Designing a minibinder against a Capnocytophaga LytTR family regulator

A tyrosine, set among tryptophans and small nonpolar residues on a helix near the N-terminus, marks this site on a LytTR family transcriptional regulator from Capnocytophaga. The binder is a helical minibinder of 80 residues. All structures and binding effects here come from computation, not measurement.

Target: MGACKEQWAAFVWAYAQNYHAQQQGFERLSIRTAEGIELIPLASILYLQSDKGYTTFCLESRETILISKVLKVYEALLPASQFIRCHQSYLVNARYVRKYYKEGILELTTGEHIPVAERRRELVQQWLMKSE

Starting binder: HLSRRQRAVALESFIKQALQLIIQYADEPKDQARGNRMAEELLDDPSRAVFRRIFRALIGHGTNVRRTRELLAAVDALFQ

A model of the two together, with the target as the first chain:
Amino acid sequence: MGACKEQWAAFVWAYAQNYHAQQQGFERLSIRTAEGIELIPLASILYLQSDKGYTTFCLESRETILISKVLKVYEALLPASQFIRCHQSYLVNARYVRKYYKEGILELTTGEHIPVAERRRELVQQWLMKSE
Amino acid sequence: HLSRRQRAVALESFIKQALQLIIQYADEPKDQARGNRMAEELLDDPSRAVFRRIFRALIGHGTNVRRTRELLAAVDALFQ
């Protein structure tokens, strides 16, 4: 076994843990737009919507930001404890979910209605119920 | 050596770091479609071969070459 194998394992783990440590206190997302760099507080995001390779960030202010990156990337980068992929086209900030209707609709505190894909209804229900 | 759980955590970290590099690569309009395909491919199949193909493309494009090479080394060490 020798020290080299232990050094490689420690290197891999340290490298992975350094990323996780940098994500502590992750409260803003940096997005490059046509106008420059926008720093978007996660708490200000109502939901993200996908359309043909574009993602629209819909903010609580009703402002929208259009980005040409797929929703799947943001699903992977945003905290899964706060954002739920309820539909192939929607990633919703659970902070703003007011009500779930059994026919597969999320109502947000701002009045928006977001569809829940049939195959995700059970997952979304379980996710919403575990808050307590 | 790393446990099965530790390997899964490390892989998740490496996927996220690779996605951040792909975002930097796809910063210009001409690269957006390819960047989206790379991200989708990696999320579907986070294998050593897919990581290496993506990193070679990023290095060849000049995207954050030092960090990309460091992450490639970490991925290689994870997969042996």

That tyrosine is the target's Tyr15, and its helix runs through Trp8, Val12, Trp13, Ala16 and Tyr19. The binder meets this face with its N-terminal loop and helices 1 and 4. Helix 2 and the far end of helix 1 reach a second patch, formed by the target's Arg32, the Ser68 to Val70 loop and the following helix. Each mutant is built on the current lead, initially the starting binder, and compared with it. Edited residues are always the binder's.

Mutant 1. Gln6 to Glu and Phe14 to Met both fall in helix 1, where Gln6 lies against the target's Trp13 and Phe14 covers Val12, Tyr15 and Ala16. Engagement with the target is predicted to fade. The mutant cannot be placed reliably; perhaps flexible methionine fills this nonpolar surface less well than a ring.

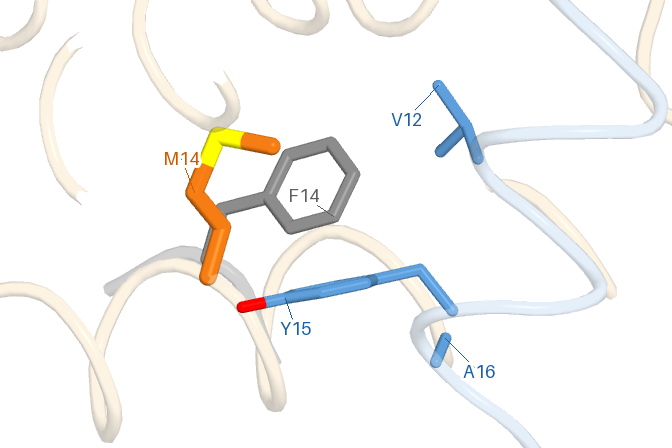
Phe14 to Met beside Val12, Tyr15 and Ala16, with the old side chain gray, the new one orange and target residues blue. Throughout, dashed lines are the polar contacts of just the one model drawn; the description keeps to bonds found in a majority of the models.

Mutant 2. Gln6 to Glu now comes with Ser13 to Ala and Arg34 to Gly. Gln6 touches the target's Trp13, Ser13 hydrogen-bonds to the backbone of Ala16, and Arg34 in helix 2 has no lasting partner. Introducing these edits greatly raises predicted affinity, and all three enter the current lead. Glu6 stays on Trp13, while Ala13 nestles against Ala16, Tyr19 and His20. The binder's Val9 backbone gains a hydrogen bond to the target's His20, though Phe14 leaves Ala16. Alanine plausibly suits both the helix and this close approach, but the credit is shared.

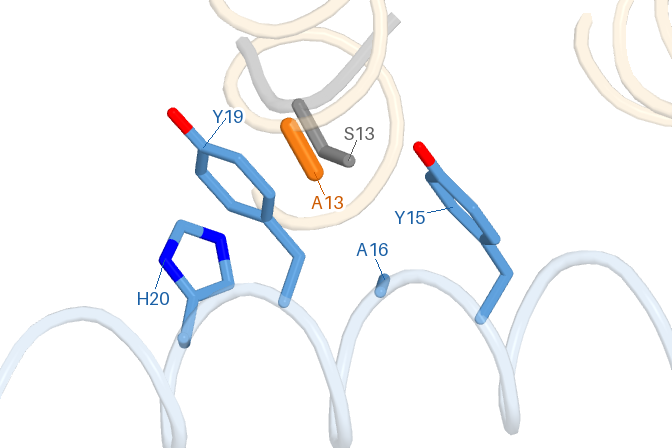
Ser13 to Ala, with the target's Tyr15, Ala16, Tyr19 and His20.

Mutant 3. Arg4 to Pro changes a residue early in helix 1 with no regular target contact, and Gln32 to Asn shortens a helix 2 side chain that now only grazes the target's Tyr54. Should the binder carry both, its affinity is expected to fall sharply. No dependable binding mode emerges. Proline may disturb the start of the helix, though the edits cannot be separated.

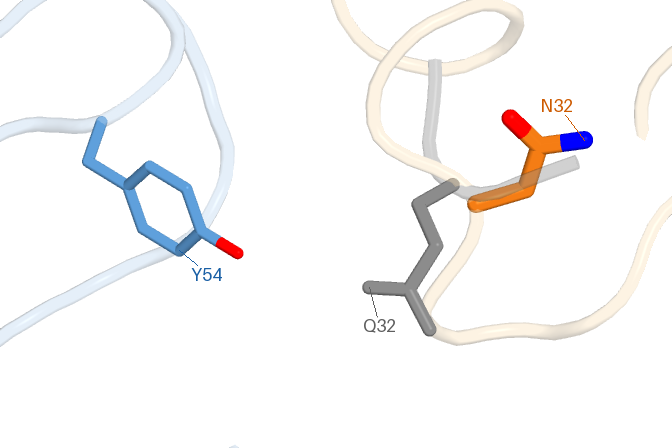
Gln32 to Asn near the target's Tyr54, with the mutant laid onto the earlier pose.

Mutant 4. The edits are Phe14 to Met, Gln17 to Ala and, in helix 4, Ala77 to Glu. Phe14 rests on the target's Val12 and Tyr15, Gln17 hydrogen-bonds to Tyr15, and Ala77 touches Trp8. Set against the current lead, this mutant loses by a wide margin in predicted binding. Its placement is uncertain. Stripping cover from Tyr15 while putting a charge beside Trp8 probably suits this hydrophobic face poorly.

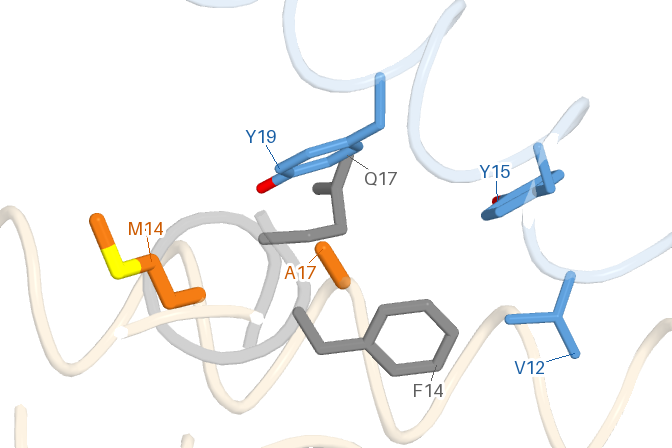
Phe14 to Met and Gln17 to Ala, with the target's Val12, Tyr15 and Tyr19.

Mutant 5. Gln32 to Asn, at the glancing contact with the target's Tyr54, is paired with Arg56 to Glu in helix 3, which has no steady hold on the target. Modelled engagement fades badly. The complex has no well-defined arrangement, and the sparse contacts of these residues do not explain why.

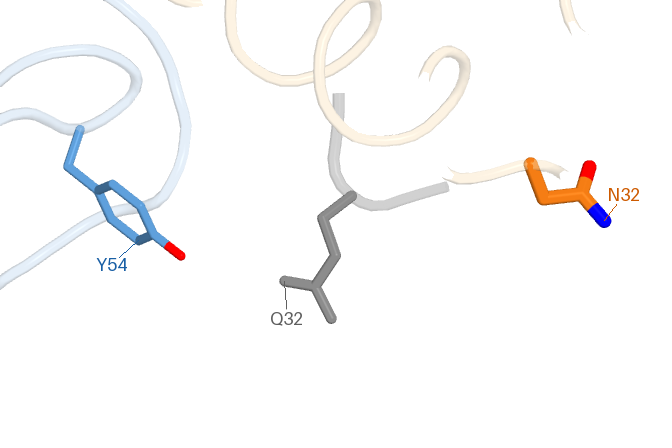
Gln32 to Asn beside the target's Tyr54, superposed on the earlier pose.

Mutant 6. Ile23 to Leu and Ala26 to Asn in helix 1 join Ala73 to Met in helix 4. Ile23 sits against the target's Tyr74 and Leu77 and shares a backbone hydrogen bond with Arg32; Ala26 brushes Arg32, and Ala73 meets Trp8. Introducing the trio lowers predicted affinity steeply. No trustworthy complex results. Enlarging the alanines and moving the branch point at position 23 may spoil a close fit.

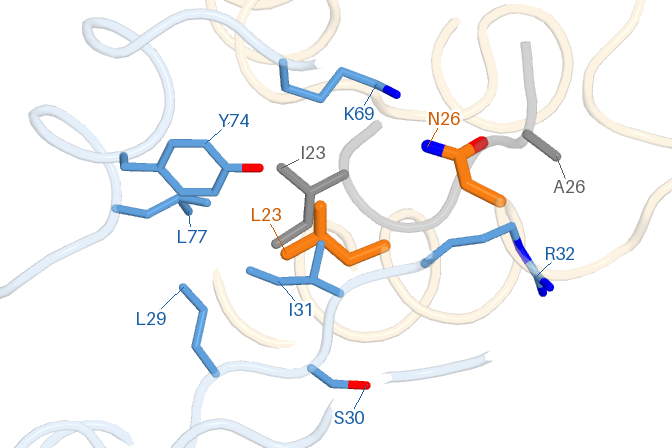
Ile23 to Leu and Ala26 to Asn on the earlier pose, near the target's Arg32, Lys69, Tyr74 and Leu77.

Mutant 7. Pro29 to Arg, at the end of helix 1, and Phe55 to Leu, in helix 3, alter residues without persistent target contacts. With both in place, affinity is expected to rise, and they are carried into the current lead. Neither new side chain engages the target. Elsewhere, the binder's Phe14 regains Ala16, Lys16 reaches Leu77 and Gln17 regains Tyr19, while the Val9 hydrogen bond to His20 goes. The effect is presumably indirect, through how the binder's helices settle.

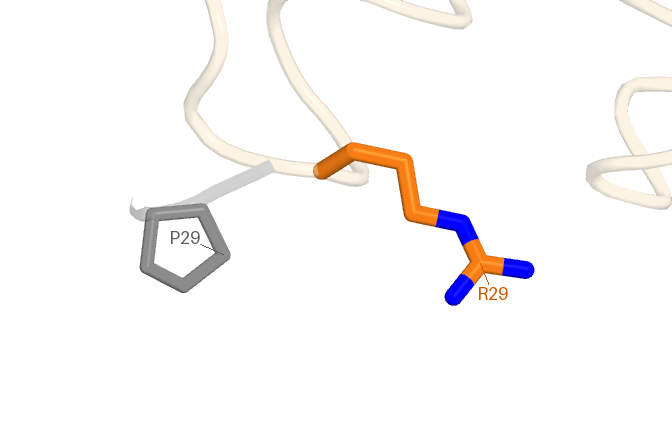
Pro29 to Arg, with the old binder laid onto the new pose and no target residue close enough to draw.

Mutant 8. Leu2 to Arg changes the N-terminal loop residue spanning the target's Ala9, Val12 and Trp13, and Glu70 to Lys reverses a helix 4 charge against Tyr15. In predicted binding, the advantage goes to the current lead. Lys70 still touches Tyr15, but Arg2 keeps only Trp13, and Phe14 slips off Ala16. Arginine can lie along a tryptophan ring, yet probably covers the small aliphatic residues less well than leucine.

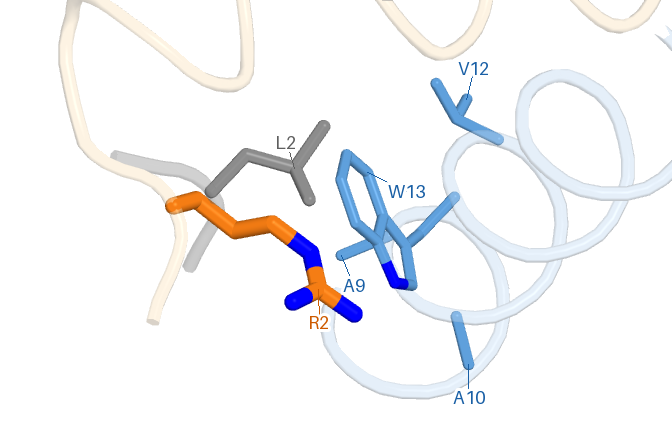
Leu2 to Arg, with the target's Ala9, Ala10, Val12 and Trp13.

Mutant 9. Phe14 to Lys accompanies Gln32 to Asn. Phe14 covers the target's Val12, Tyr15 and Ala16, while Gln32 now lies against Ser68 and hydrogen-bonds to Lys69. Computed engagement weakens greatly. Asn32 preserves the glutamine's contacts, but Lys14 finds no stable partner, and the binder shifts, pulling Leu2 off Val12, Glu6 off Trp13 and Ala13 off Ala16. The likeliest cause is a charge replacing the ring in the nonpolar center.

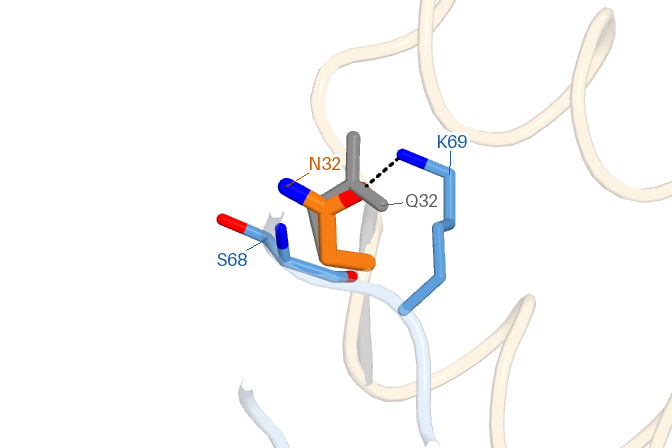
Gln32 to Asn by the target's Ser68 and Lys69, with the old binder laid onto the new pose.

Mutant 10. Glu6 to Ile and Glu40 to Tyr replace acids that lean on the target's Trp13 and, from helix 2, Val70. Introducing them cuts predicted affinity severely. The binder has no reliable position. Although both partners are hydrophobic, a branched or bulky replacement may fit less easily than flexible glutamate.

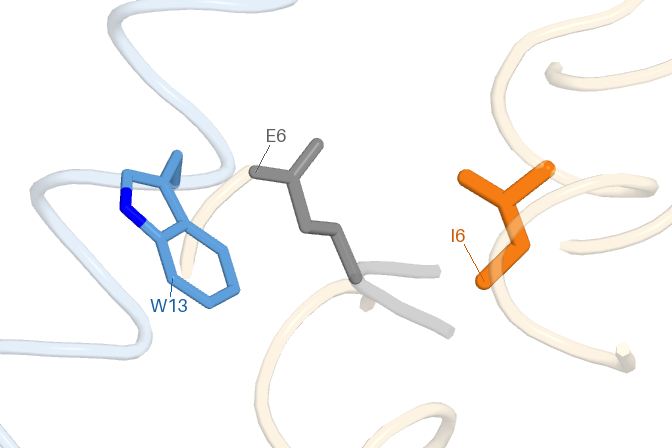
Glu6 to Ile beside the target's Trp13, with the mutant laid onto the earlier pose.

Mutant 11. Glu70 to Trp and Ala77 to Met enlarge helix 4 residues that touch the target's Tyr15 and Phe11, respectively. Should the binder carry them, its affinity is expected to hold about steady, so the current lead stays. Trp70 remains on Tyr15, Met77 reaches Trp8 and Val12, and the Val9 hydrogen bond to His20 returns. However, both position 77 and the binder's Ala74 lose Phe11, so the added bulk seems merely to exchange contacts.

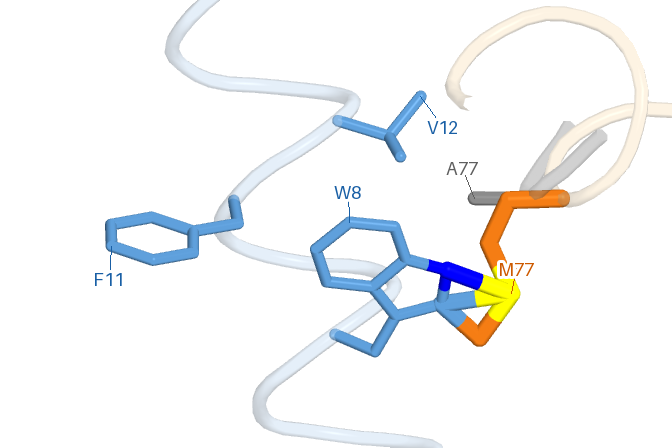
Ala77 to Met, with the target's Trp8, Phe11 and Val12.

Mutant 12. Glu40 to Asp and Glu70 to Asp keep the charges but shorten the side chains lying on the target's Val70 and Tyr15. The predicted comparison strongly favors the current lead. Asp40 leaves Val70 for a salt bridge with Lys72, and Asp70 hardly reaches Tyr15. Glutamate's extra methylene probably supplies packing that the new ion pair cannot replace, and aspartate is also less comfortable in helices.

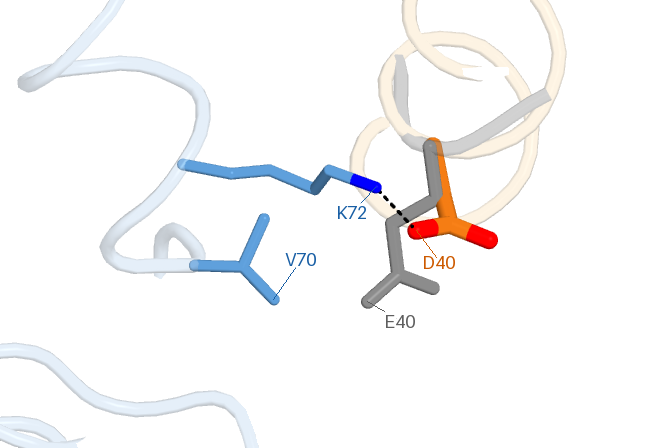
Glu40 to Asp, with the target's Val70 and Lys72.

Mutant 13. Leu2 to Ala trims the side chain over the target's Ala9, Val12 and Trp13. Asp27 to Asn neutralizes a helix 1 residue that touches Arg32 and forms a salt bridge with Lys69. Engagement is predicted to drop sharply. No convincing pose is found, plausibly because opposite ends of the interface loosen together.

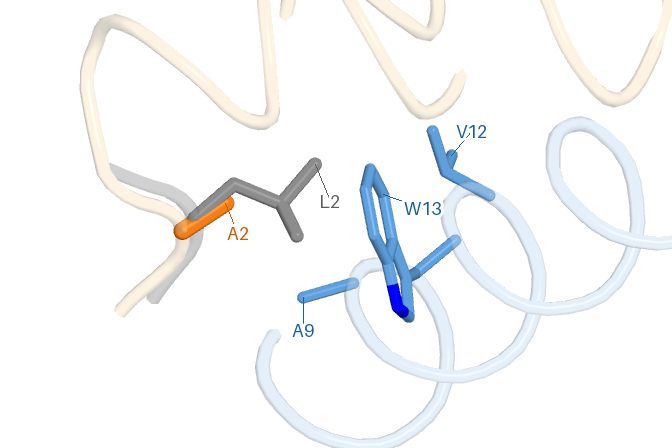
Leu2 to Ala on the earlier pose, with the target's Ala9, Val12 and Trp13.

Mutant 14. Ala39 to Thr in helix 2 comes with Ala74 to Glu and Leu78 to Met in helix 4. Ala39 skims the target's Val73, Ala74 fits against Phe11 and Tyr15, and Leu78 meets Val12. Introducing these lowers computed affinity drastically. The docking is uncertain. A carboxylate crowded against aromatic rings is my main suspect, although nothing isolates it.

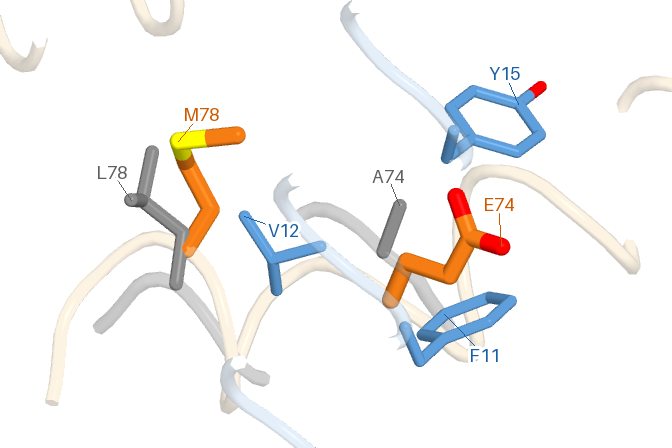
Ala74 to Glu and Leu78 to Met on the earlier pose, with the target's Phe11, Val12 and Tyr15.

Mutant 15. Gln17 to Met is combined with Gln32 to Asn. Gln17 lies against the target's Tyr15 and Tyr19, hydrogen-bonding to the former; Gln32 touches Ser68 and hydrogen-bonds to Lys69. With this pair, affinity is predicted to rise, and both join the current lead. Met17 gives up the hydrogen bond but keeps both rings, Asn32 retains its partners, and the Val9 backbone again bonds to His20. Methionine's flexible thioether probably suits the tyrosines. This result also suggests that Asn32's earlier losses depended on its companion edits or background.

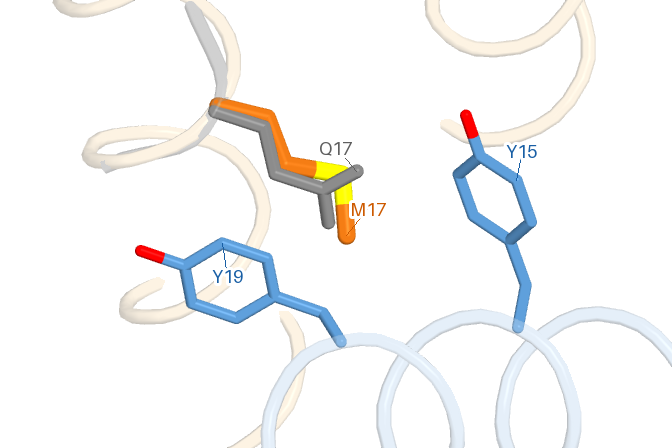
Gln17 to Met, with the target's Tyr15 and Tyr19.

Mutant 16. The edits are Arg7 to Tyr, Asp27 to Ser and Gln80 to Met. Arg7 in helix 1 grazes the target's Trp8, the C-terminal Gln80 rests on it, and Asp27 touches Arg32 while pairing with Lys69. The current lead comes out far ahead in modelled binding. Tyr7 finds no lasting partner, Met80 stays on Trp8, and Ser27 hydrogen-bonds to Arg32 without the salt bridge. As with Asn27, losing an acid beside basic residues may be costly.

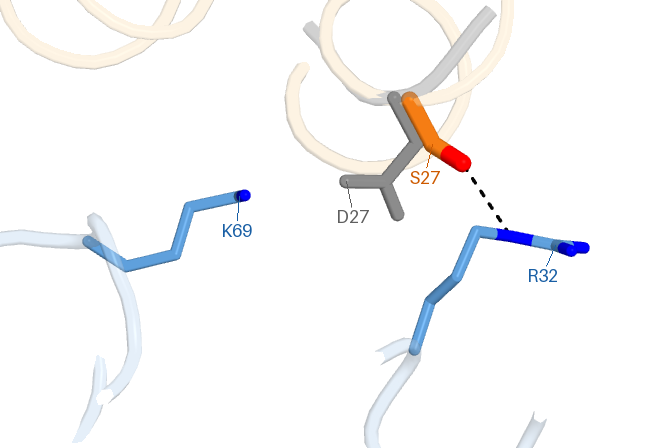
Asp27 to Ser, with the target's Arg32 and Lys69.

Mutant 17. Glu6 to Phe, Met17 to Phe and Glu70 to Met change residues touching the target's Trp13, Tyr15 with Tyr19, and Tyr15, respectively. Predicted engagement fades dramatically. Phe6 adds Val12, Phe17 adds Asn18, and the binder's Asp44 pairs with Lys72. But Met70 leaves Tyr15 and only brushes Phe11, while Leu2 loses Val12, Val9 loses Trp13 and Ala13 loses His20. The rigid rings may be displacing their neighbors.

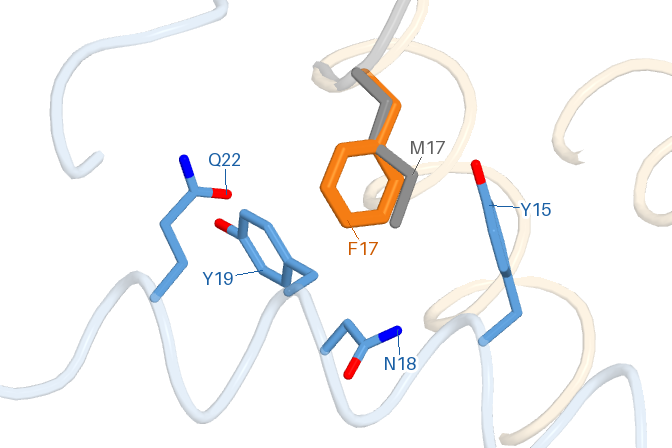
Met17 to Phe, with the target's Tyr15, Asn18, Tyr19 and Gln22.

The best design is mutant 15, carrying Glu6, Ala13, Met17, Arg29, Asn32, Gly34 and Leu55. Its modelled interface is well defined, and its predicted binding is far better than the starting binder's.

Final binder: HLSRRERAVALEAFIKMALQLIIQYADERKDNAGGNRMAEELLDDPSRAVFRRILRALIGHGTNVRRTRELLAAVDALFQ

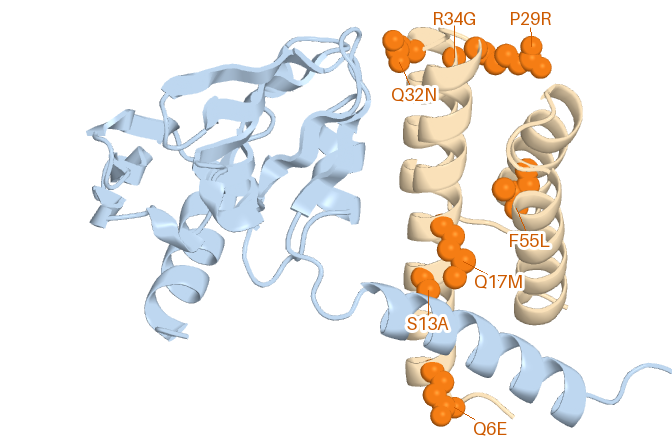
The final complex, with the target pale blue, the binder pale orange and side chains that differ from the start as orange spheres.

Because the edits came in groups, preferences at single positions are inferences. On the target's aromatic helix, the predictions favor close nonpolar cover: Phe14 over Val12, Tyr15 and Ala16, Leu2 over Ala9, Val12 and Trp13, a small Ala13 near His20, and flexible Met17 against the tyrosines. Helix 4 completes this face with small Ala74 and nonpolar Leu78. At the second patch, they favor Ile23 against the target's Val73, acidic Asp27 beside Arg32 and Lys69, and amides at binder positions 32 and 36 bonding to the loop. Glutamates at 6, 40 and 70 appear to suit the edges, reaching Trp13, Val70 and Tyr15, although Trp70 with Met77 does about as well.

The predictions argue against replacing Phe14 or Leu2, putting acids at 74 or 77, neutralizing Asp27, and shortening Glu40 and Glu70. They also discourage adding hydrophobic bulk indiscriminately, since this target seems to reward side chains that fit without disturbing their neighbors.